A nanobody against Paenibacillus PqqD

An asparagine in a short loop, between a strand and a helix, sat in the middle of the site studied here on coenzyme PQQ synthesis protein D (PqqD) from an unclassified Paenibacillus. The binder was a 125-residue nanobody. Structures and binding verdicts all came from computation, not experiment.

Target, possibly one domain of the protein: MEKRYHRHADTEIWETEGDFLIVHTLHQSITKLNEVGGYIWSLLDAPKTLEELVMELTKEYEITMDQGLNDVNVFLHDLSQYGLITTCTESLEVANN

Starting nanobody: DVQLVESGGGLVNPGGSLRLSCAASGRTSRIYRMGWFRQAPGKEREFVVAISLSGRTKDAVSLEGRFTISRDNAKNTVYLQINSLRPEDTAVYYCASEGLLSVYSDDEAGAYDYWGQGTLVTVSS

In silico complex, binder last:
């Protein structure tokens, strides 16, 4: 069972003063992300696994896979606690036909 | 991990100047944005100024441009120049470093993962 993360449908992003603001339109809450957090957020426009996110991050930043896995996992946990992302545990590879 | 060590604090007369330093060591590849905060006796910690890896700065509007940050990336060190010192500038000054990823809702300090022990600046007659 592979966990995938996707940004919540009722969120909007704004850039201000080098940071990013995520607005949850139903809760009317505001959360701030740094530049790298904003990059991860942009990848969550479609469901992604932790490994996929970290692989993309290592292409853009000089970090190891192990460092990225730890940091991104903590970050995703925090986003989930703020209600900014959803998770899917069902396989997205279900065959038609 | 990252270790931050501040230096340069001390006793200064009103109207004087002081330069604080913050040297980073350890896992320096995890150093991104660095900043200064301060906490006066009986007050909440407040943001002073920050500088990005590329040199872009951000400062607290209320400080009237008296605080200037600079950075030497080769030495992993930031400096805080404080001019026209006033008694209300008396505080413990903390150096802080942003980790790779940050998420926070209220306090600017929430963006920062690593903190120094602080250095005391006292402004008196």
């Amino acid at each position: 069972m592979e966990k995938r993360y996707h940004r919540h449908a009722d969120t909007e992003i704004w850039e201000t003063e080098g940071d990013f603001l995520i607005v949850h339109t139903l809760h009317q809450s505001i959360t701030k992300l740094n530049e790298v957090g904003g990059y991860i957020w942009s990848l969550l426009d479609a469901p992604k696994t932790l490994e996929e996110l970290v692989m993309e991050l290592t292409k853009e930043y000089e970090i190891t896979m192990d460092q990225g896995l730890n940091d991104v996992n903590v970050f995703l946990h925090d986003l989930s606690q703020y209600g900014l992302i959803t998770t899917c545990t069902e396989s997205l590879e279900v065959a038609n036909n | 991990d990252v270790q931050l060590v501040e230096s340069g604090g001390g006793l200064v007369n009103p109207g004087g100047s002081l330069r604080l330093s913050c040297a980073a060591s350890g896992r320096t590849s995890r150093i991104y944005r660095m900043g200064w905060f301060r906490q006066a006796p009986g007050k909440e910690r407040e943001f002073v100024v920050a500088i990005s890896l590329s040199g872009r700065t951000k400062d607290a509007v209320s400080l009237e441009g008296r605080f200037t940050i600079s950075r030497d990336n080769a030495k992993n060190t930031v400096y805080l120049q404080i001019n026209s010192l006033r008694p209300e500038d008396t505080a413990v000054y903390y150096c802080a470093s942003e980790g790779l990823l940050s998420v926070y809702s209220d306090d600017e300090a929430g963006a920062y993962d690593y903190w120094g022990q602080g250095t005391l600046v006292t402004v008196s007659s």

Numbering ran sequentially along each chain, not by an antibody scheme. The nanobody's CDR3 loop crossed that asparagine, the target's Asn34, and spanned the neighbouring strand and helices. Each mutant was made from the best design so far, the incumbent, and compared with it.

The first mutant combined Arg33→Ser in CDR1 with Tyr104→Val in CDR3. Arg33 had formed a salt bridge with the target's Asp19, while Tyr104 had hydrogen-bonded to Asp19 and lain against the target's Lys32, pairing with its backbone. Predicted affinity fell. Ser33 found no steady partner, Val104 kept only the backbone pairing, and the nanobody's Arg30 traded its contacts for the target's Glu62. Losing the bonds to Asp19 was a plausible cause.

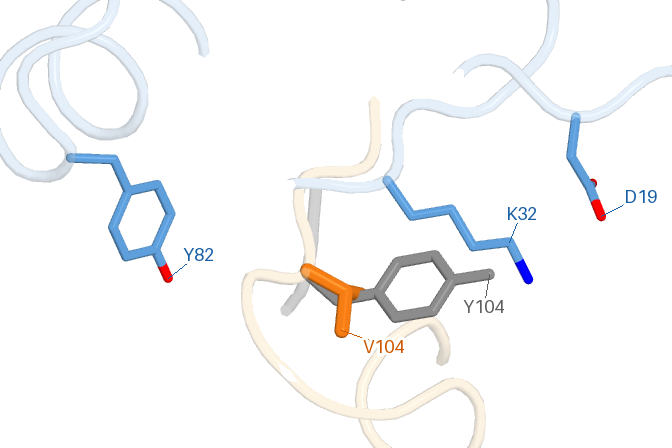
Tyr104→Val near the target's Asp19, Lys32 and Tyr82, with the old side chain gray, the new one orange and target residues blue. Here and below, any dashes link polar atoms that lie close in one sampled model; the discussion ignores those that don't recur across predictions.

Leu100→Val was paired with Tyr104→Gly. Leu100, in CDR3, had rested on the target's Val36 and Ile63, its backbone bonded to Asn34; Tyr104 had held Asp19 and Lys32. The pair was predicted to be very harmful, and the complex could not be modelled reliably. Shortening one side chain and removing the other may have left the loop too little support.

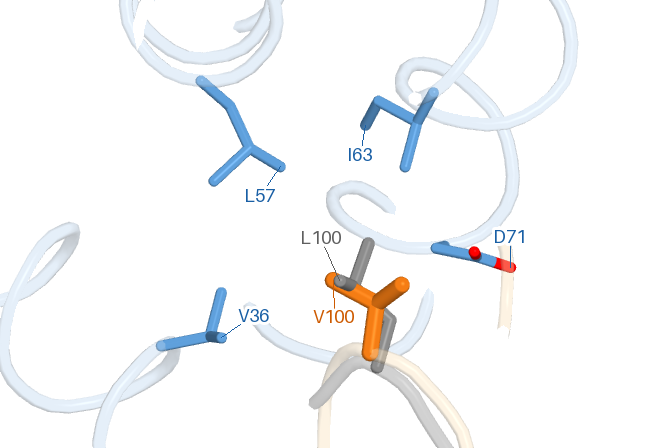
Leu100→Val with the target's Val36, Leu57, Ile63 and Asp71.

Arg33→Tyr and Tyr104→Asn replaced the same partners of the target's Asp19 as the first mutant had. The design ranked worse. Tyr33 hydrogen-bonded to the target's Glu35, and Asn104 kept the Lys32 backbone pairing while touching Thr31 and Tyr82. These gains apparently did not make up for leaving Asp19, or for the nanobody's Arg30 losing its contacts.

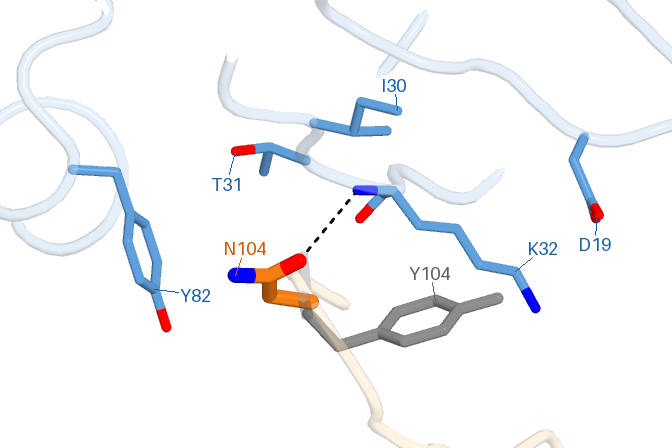
Tyr104→Asn with the target's Asp19, Ile30, Thr31, Lys32 and Tyr82.

Ser102→Tyr came with Tyr104→Trp. Ser102, in CDR3, had nestled against the target's Asn34 and bonded to it through the backbone, next to Tyr104's hold on Asp19 and Lys32. This was predicted to diminish binding greatly, and no trustworthy binding mode emerged. Extra bulk may have crowded the backbone pairing, though either replacement could have been responsible.

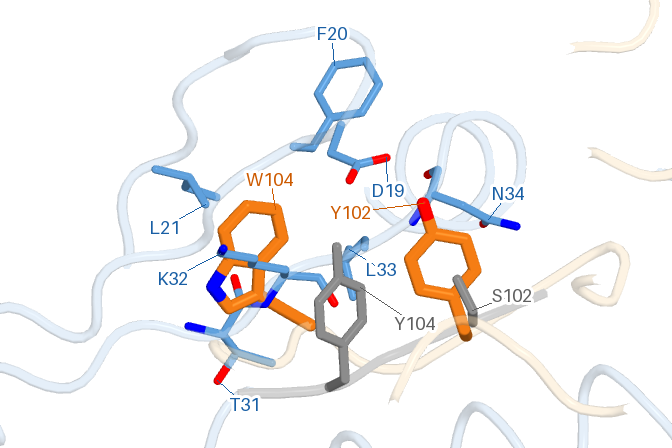
Ser102→Tyr and Tyr104→Trp, laid onto the earlier pose, near the target's Asp19 and Thr31 to Asn34.

Arg33→Asn and Glu98→Val changed the salt-bridge partner of the target's Asp19 and a CDR3 residue that had hydrogen-bonded to its Asn34. Predicted affinity fell steeply, and the nanobody's placement became uncertain. Asparagine has no charge and valine no side-chain hydrogen bonds, so both polar anchors were probably weakened.

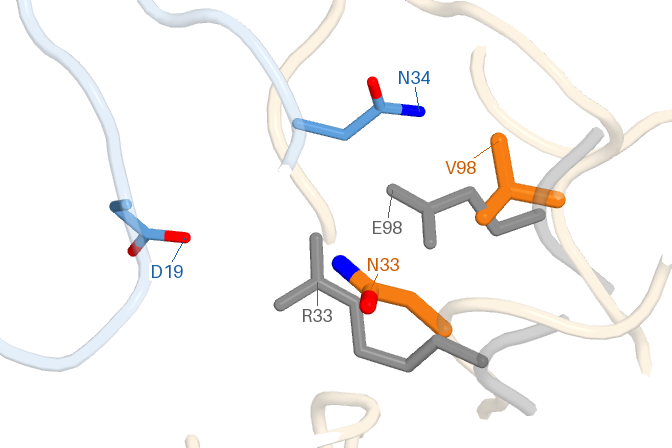
Glu98→Val and Arg33→Asn with the target's Asp19 and Asn34.

Next, Arg30→Ser accompanied Tyr104→Trp. Arg30, in CDR1, had leaned on the target's Gln67 and formed a salt bridge with Asp71; Tyr104 still held Asp19 and Lys32. The pair was predicted to boost binding and became the incumbent. Ser30 only grazed Asp71, while Trp104 kept the backbone pairing and spread over the target's Asp19, Lys32, Leu33 and Asn34. The broader ring plausibly helped, although its share was not isolated. This also made Tyr102 the likelier cause of the earlier setback with tryptophan.

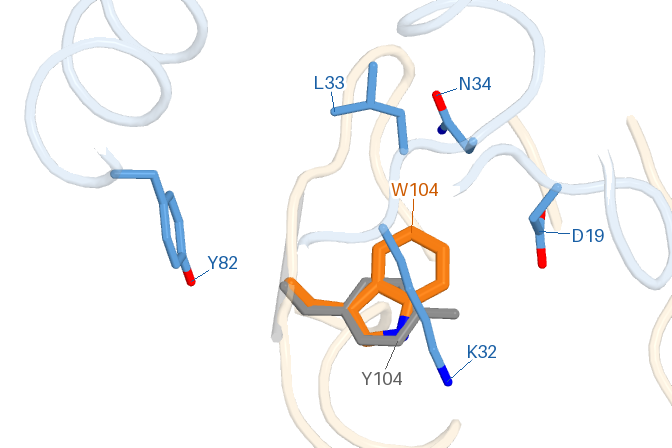
Tyr104→Trp with the target's Asp19, Lys32, Leu33, Asn34 and Tyr82.

Ser30→Gly was tried with Arg56→Glu in CDR2. Ser30 had brushed the target's Asp71, and Arg56 had no steady partner. The replacements were predicted to be harmless but no improvement, so the incumbent stayed. Neither new residue made a lasting contact, suggesting that both positions were peripheral in this design.

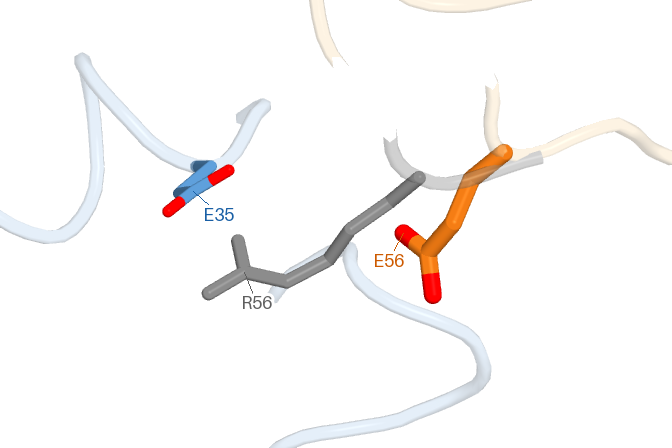
Arg56→Glu near the target's Glu35.

Lys58→Phe and Leu100→Phe followed. In the incumbent, Lys58 of CDR2 had formed a salt bridge with the target's Asp19, and Leu100 had lain on Val36 and Ile63. The mutant was expected to reduce affinity. Phe100 kept those contacts and added the target's Leu57, Tyr61 and Asp71, whereas Phe58 merely skimmed Glu17. The lost charge pair may have outweighed the wider packing, or the ring may have fitted poorly.

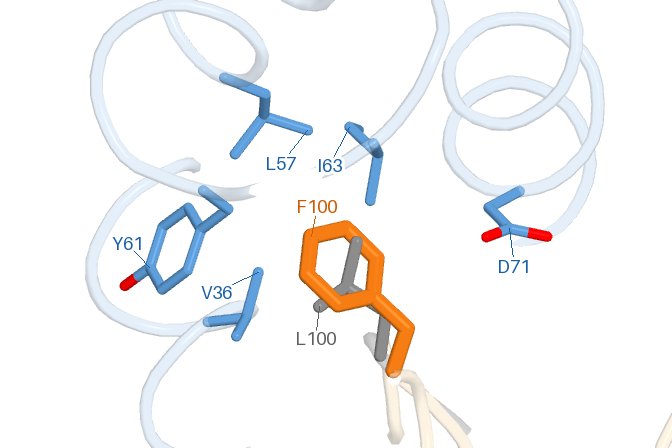
Leu100→Phe with the target's Val36, Leu57, Tyr61, Ile63 and Asp71.

Arg56→His was combined with Leu101→Ser. Arg56 had no lasting contact, while Leu101, in CDR3, had sat among the target's helical residues Val36, Asp71, Val72 and Phe75. The result ranked worse. His56 stayed unengaged, and Ser101 reached only Val36 and Phe75. Since position 56 had already tolerated glutamate, the likelier cause was a small polar side chain in a largely hydrophobic pocket.

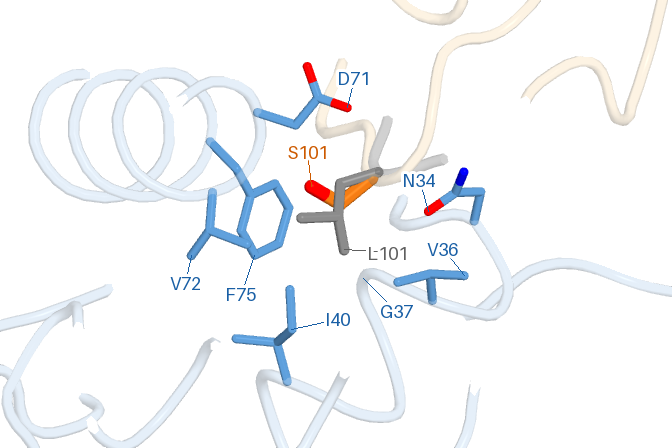
Leu101→Ser with target residues including Val36, Asp71, Val72 and Phe75.

Leu100→Val and Leu101→Ile altered the adjacent leucines, which had shared the target's Val36 and extended to Ile63 and Phe75, respectively. Predicted affinity dropped sharply. The pose shifted: Val100 only grazed the target's Lys32, Leu33 and Asn34, and Ile101 moved to Thr31, Phe75 and Leu79. The nanobody's Lys58 also lost its salt bridge. Both new residues branch next to the backbone, so shape apparently mattered as well as hydrophobicity.

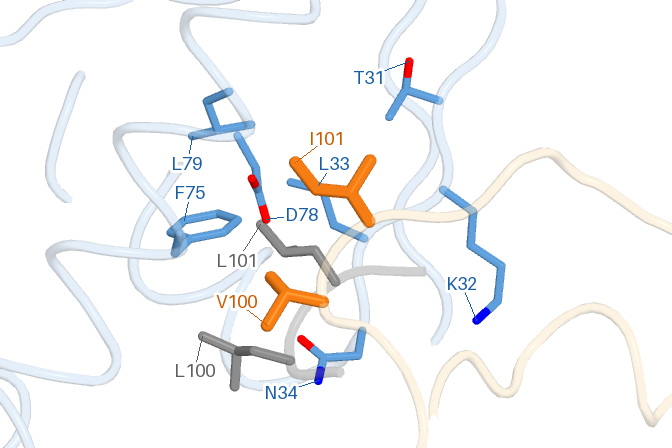
Leu101→Ile and Leu100→Val, with the old binder laid onto the new pose, near the target's Thr31 to Asn34, Phe75 and Leu79.

Leu53→Arg in CDR2 came with Leu100→Met. Leu53 had no steady partner, and Leu100 had covered the target's Val36 and Ile63. Predicted affinity rose, and this mutant became the incumbent. Met100 kept the backbone bond to the target's Asn34 and lay against Tyr61, while Arg53 lightly touched Glu62. A flexible chain beside an aromatic ring, or added positive charge near an acidic loop, could have helped; the contacts did not settle which.

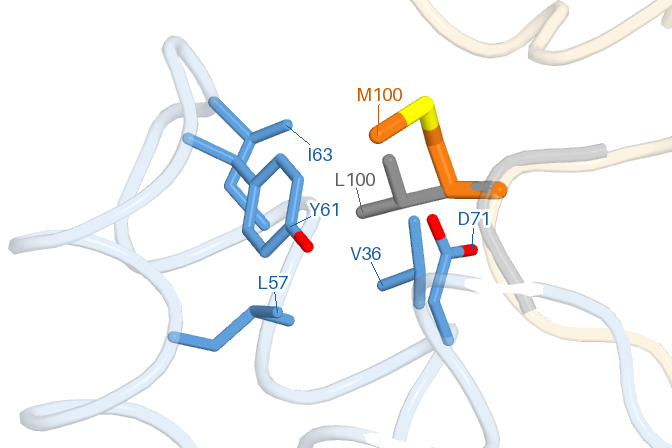
Leu100→Met with the target's Val36, Leu57, Tyr61, Ile63 and Asp71.

Asp106→Glu and Glu108→Asp exchanged acids in CDR3. Asp106 had brushed the target's Lys32, and Glu108 had sat near the like-charged Asp19. The exchange was predicted to be severely harmful, leaving no dependable pose. The old contacts did not explain this; side-chain length may have mattered for the loop's own shape.

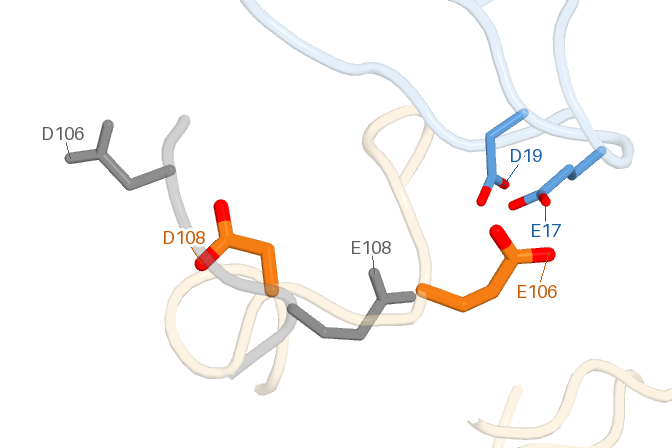
Asp106→Glu and Glu108→Asp, laid onto the earlier pose, near the target's Glu17 and Asp19.

Tyr32→Phe in CDR1 was paired with Trp104→Tyr. The nanobody's Tyr32 had covered the target's Asn34, Glu35 and Val36 and hydrogen-bonded to Glu35, while Trp104 had spanned Asp19 and Lys32 to Asn34. This mutant ranked far worse. Phe32, lacking the hydroxyl, lost the Glu35 bond and lay on Val36 and Tyr61. Tyr104 bonded to Asp19 again but covered less of the strand, and the nanobody's Gly99 and Ser102 each lost a bond to Asn34. Either replacement might have loosened that network.

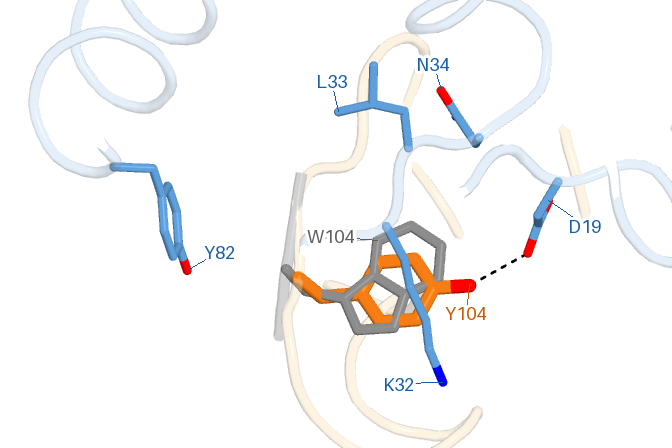
Trp104→Tyr with the target's Asp19, Lys32, Leu33, Asn34 and Tyr82.

Tyr32→Ala and Leu101→Gly changed the nanobody's ring over the target's Asn34 to Val36 and its leucine in the Val72 and Phe75 pocket. They were expected to reduce affinity greatly. Both new residues only skimmed the surface, and the nanobody's Met100 and Ser102 lost bonds to Asn34. New CDR1 hydrogen bonds to the target's Gln67 and Asp71 seemingly could not replace the missing packing.

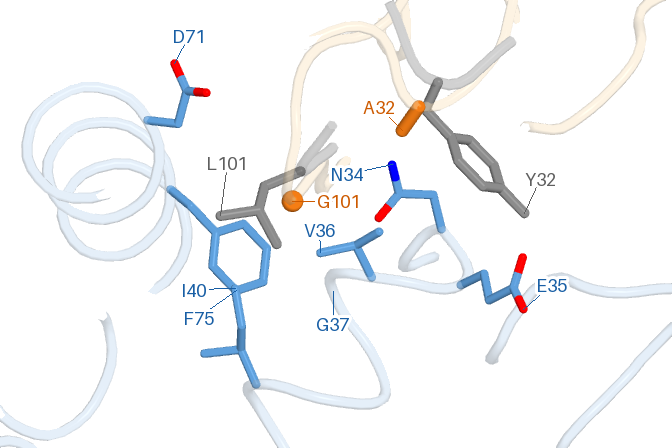
Leu101→Gly and Tyr32→Ala with target residues including Asn34, Glu35, Val36 and Phe75.

Ser30→Arg was tried with Leu101→Ser. Ser30 had by then been grazing the target's Gln67, and Leu101 still filled its pocket. The combination was predicted to diminish binding markedly. Arg30 regained its salt bridge with the target's Asp71, but Ser101 again reached only Val36 and Phe75, and the nanobody's Tyr32 and Ser102 loosened their hold on Asn34. The salt bridge appeared a poor substitute for a filled pocket, and may have carried its own cost.

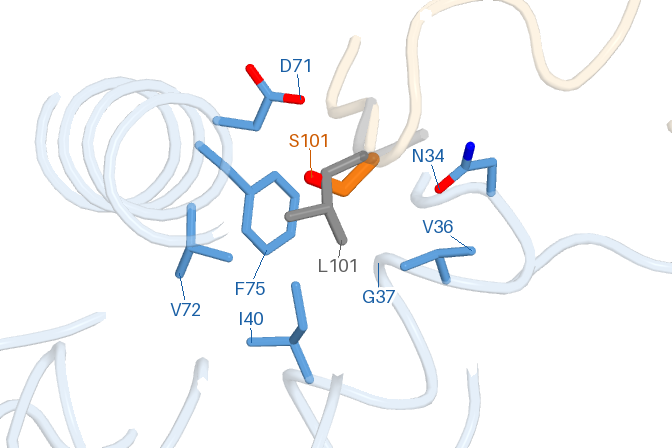
Leu101→Ser with the target's Val36, Val72, Phe75 and neighbouring residues.

Arg56→Ser and Lys58→Asn changed CDR2 residues that, in this incumbent, had formed salt bridges with the target's Glu35 and Asp19, respectively. Predicted affinity fell. Neither neutral residue found a steady partner, so lost electrostatic attraction was the probable reason. Lys58 had the stronger case for mattering, since an earlier incumbent had tolerated losing Arg56, though before its bridge had formed.

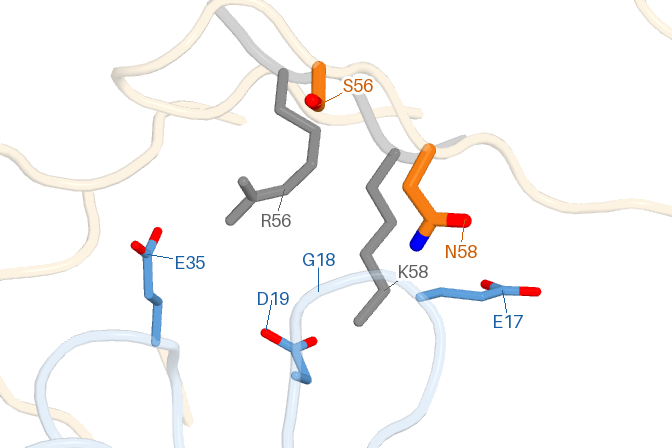
Lys58→Asn and Arg56→Ser with the target's Glu17, Gly18, Asp19 and Glu35.

The best design overall carried Arg30→Ser, Leu53→Arg, Leu100→Met and Tyr104→Trp. It ranked far better than the start, with a moderately confident predicted interface.

Final nanobody: DVQLVESGGGLVNPGGSLRLSCAASGRTSSIYRMGWFRQAPGKEREFVVAISRSGRTKDAVSLEGRFTISRDNAKNTVYLQINSLRPEDTAVYYCASEGMLSVWSDDEAGAYDYWGQGTLVTVSS

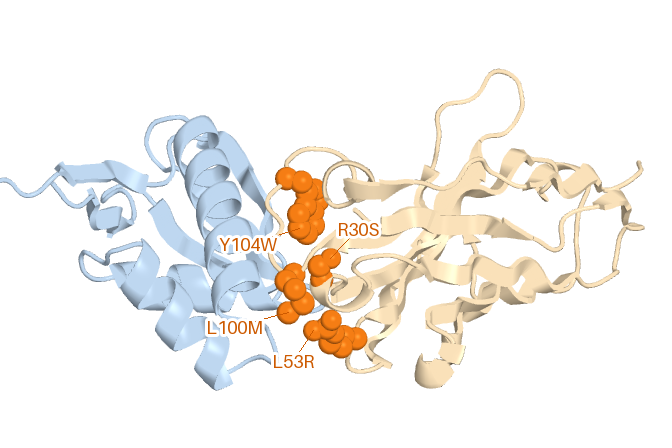
The whole final complex, with the target pale blue, the nanobody pale orange and side chains that differ from the start as orange spheres.

The predictions favored a CDR3 whose backbone bonded to the target's Lys32 and Asn34, supported by the nanobody's Glu98 and small Ser102. Around that core they favored flexible methionine at nanobody position 100 beside the target's Tyr61, leucine at 101 among Val36, Val72 and Phe75, and tryptophan at 104 over the strand. The nanobody's Val103, never varied, covered the target's Leu33, Phe75, Leu79 and Tyr82. The acidic edge suited positive nanobody residues, Arg33 and Lys58 facing the target's Asp19 and, less certainly, Arg56 facing Glu35, which also took a hydrogen bond from the nanobody's Tyr32. Position 30 needed no salt bridge.

The predictions disfavored small residues at nanobody positions 32, 101 and 104, branching next to the backbone at 100 and 101, bulk at 102, neutral replacements at 33 and 58, and exchanging the acids at 106 and 108. Because replacements always came in pairs, each single-position preference remained an inference.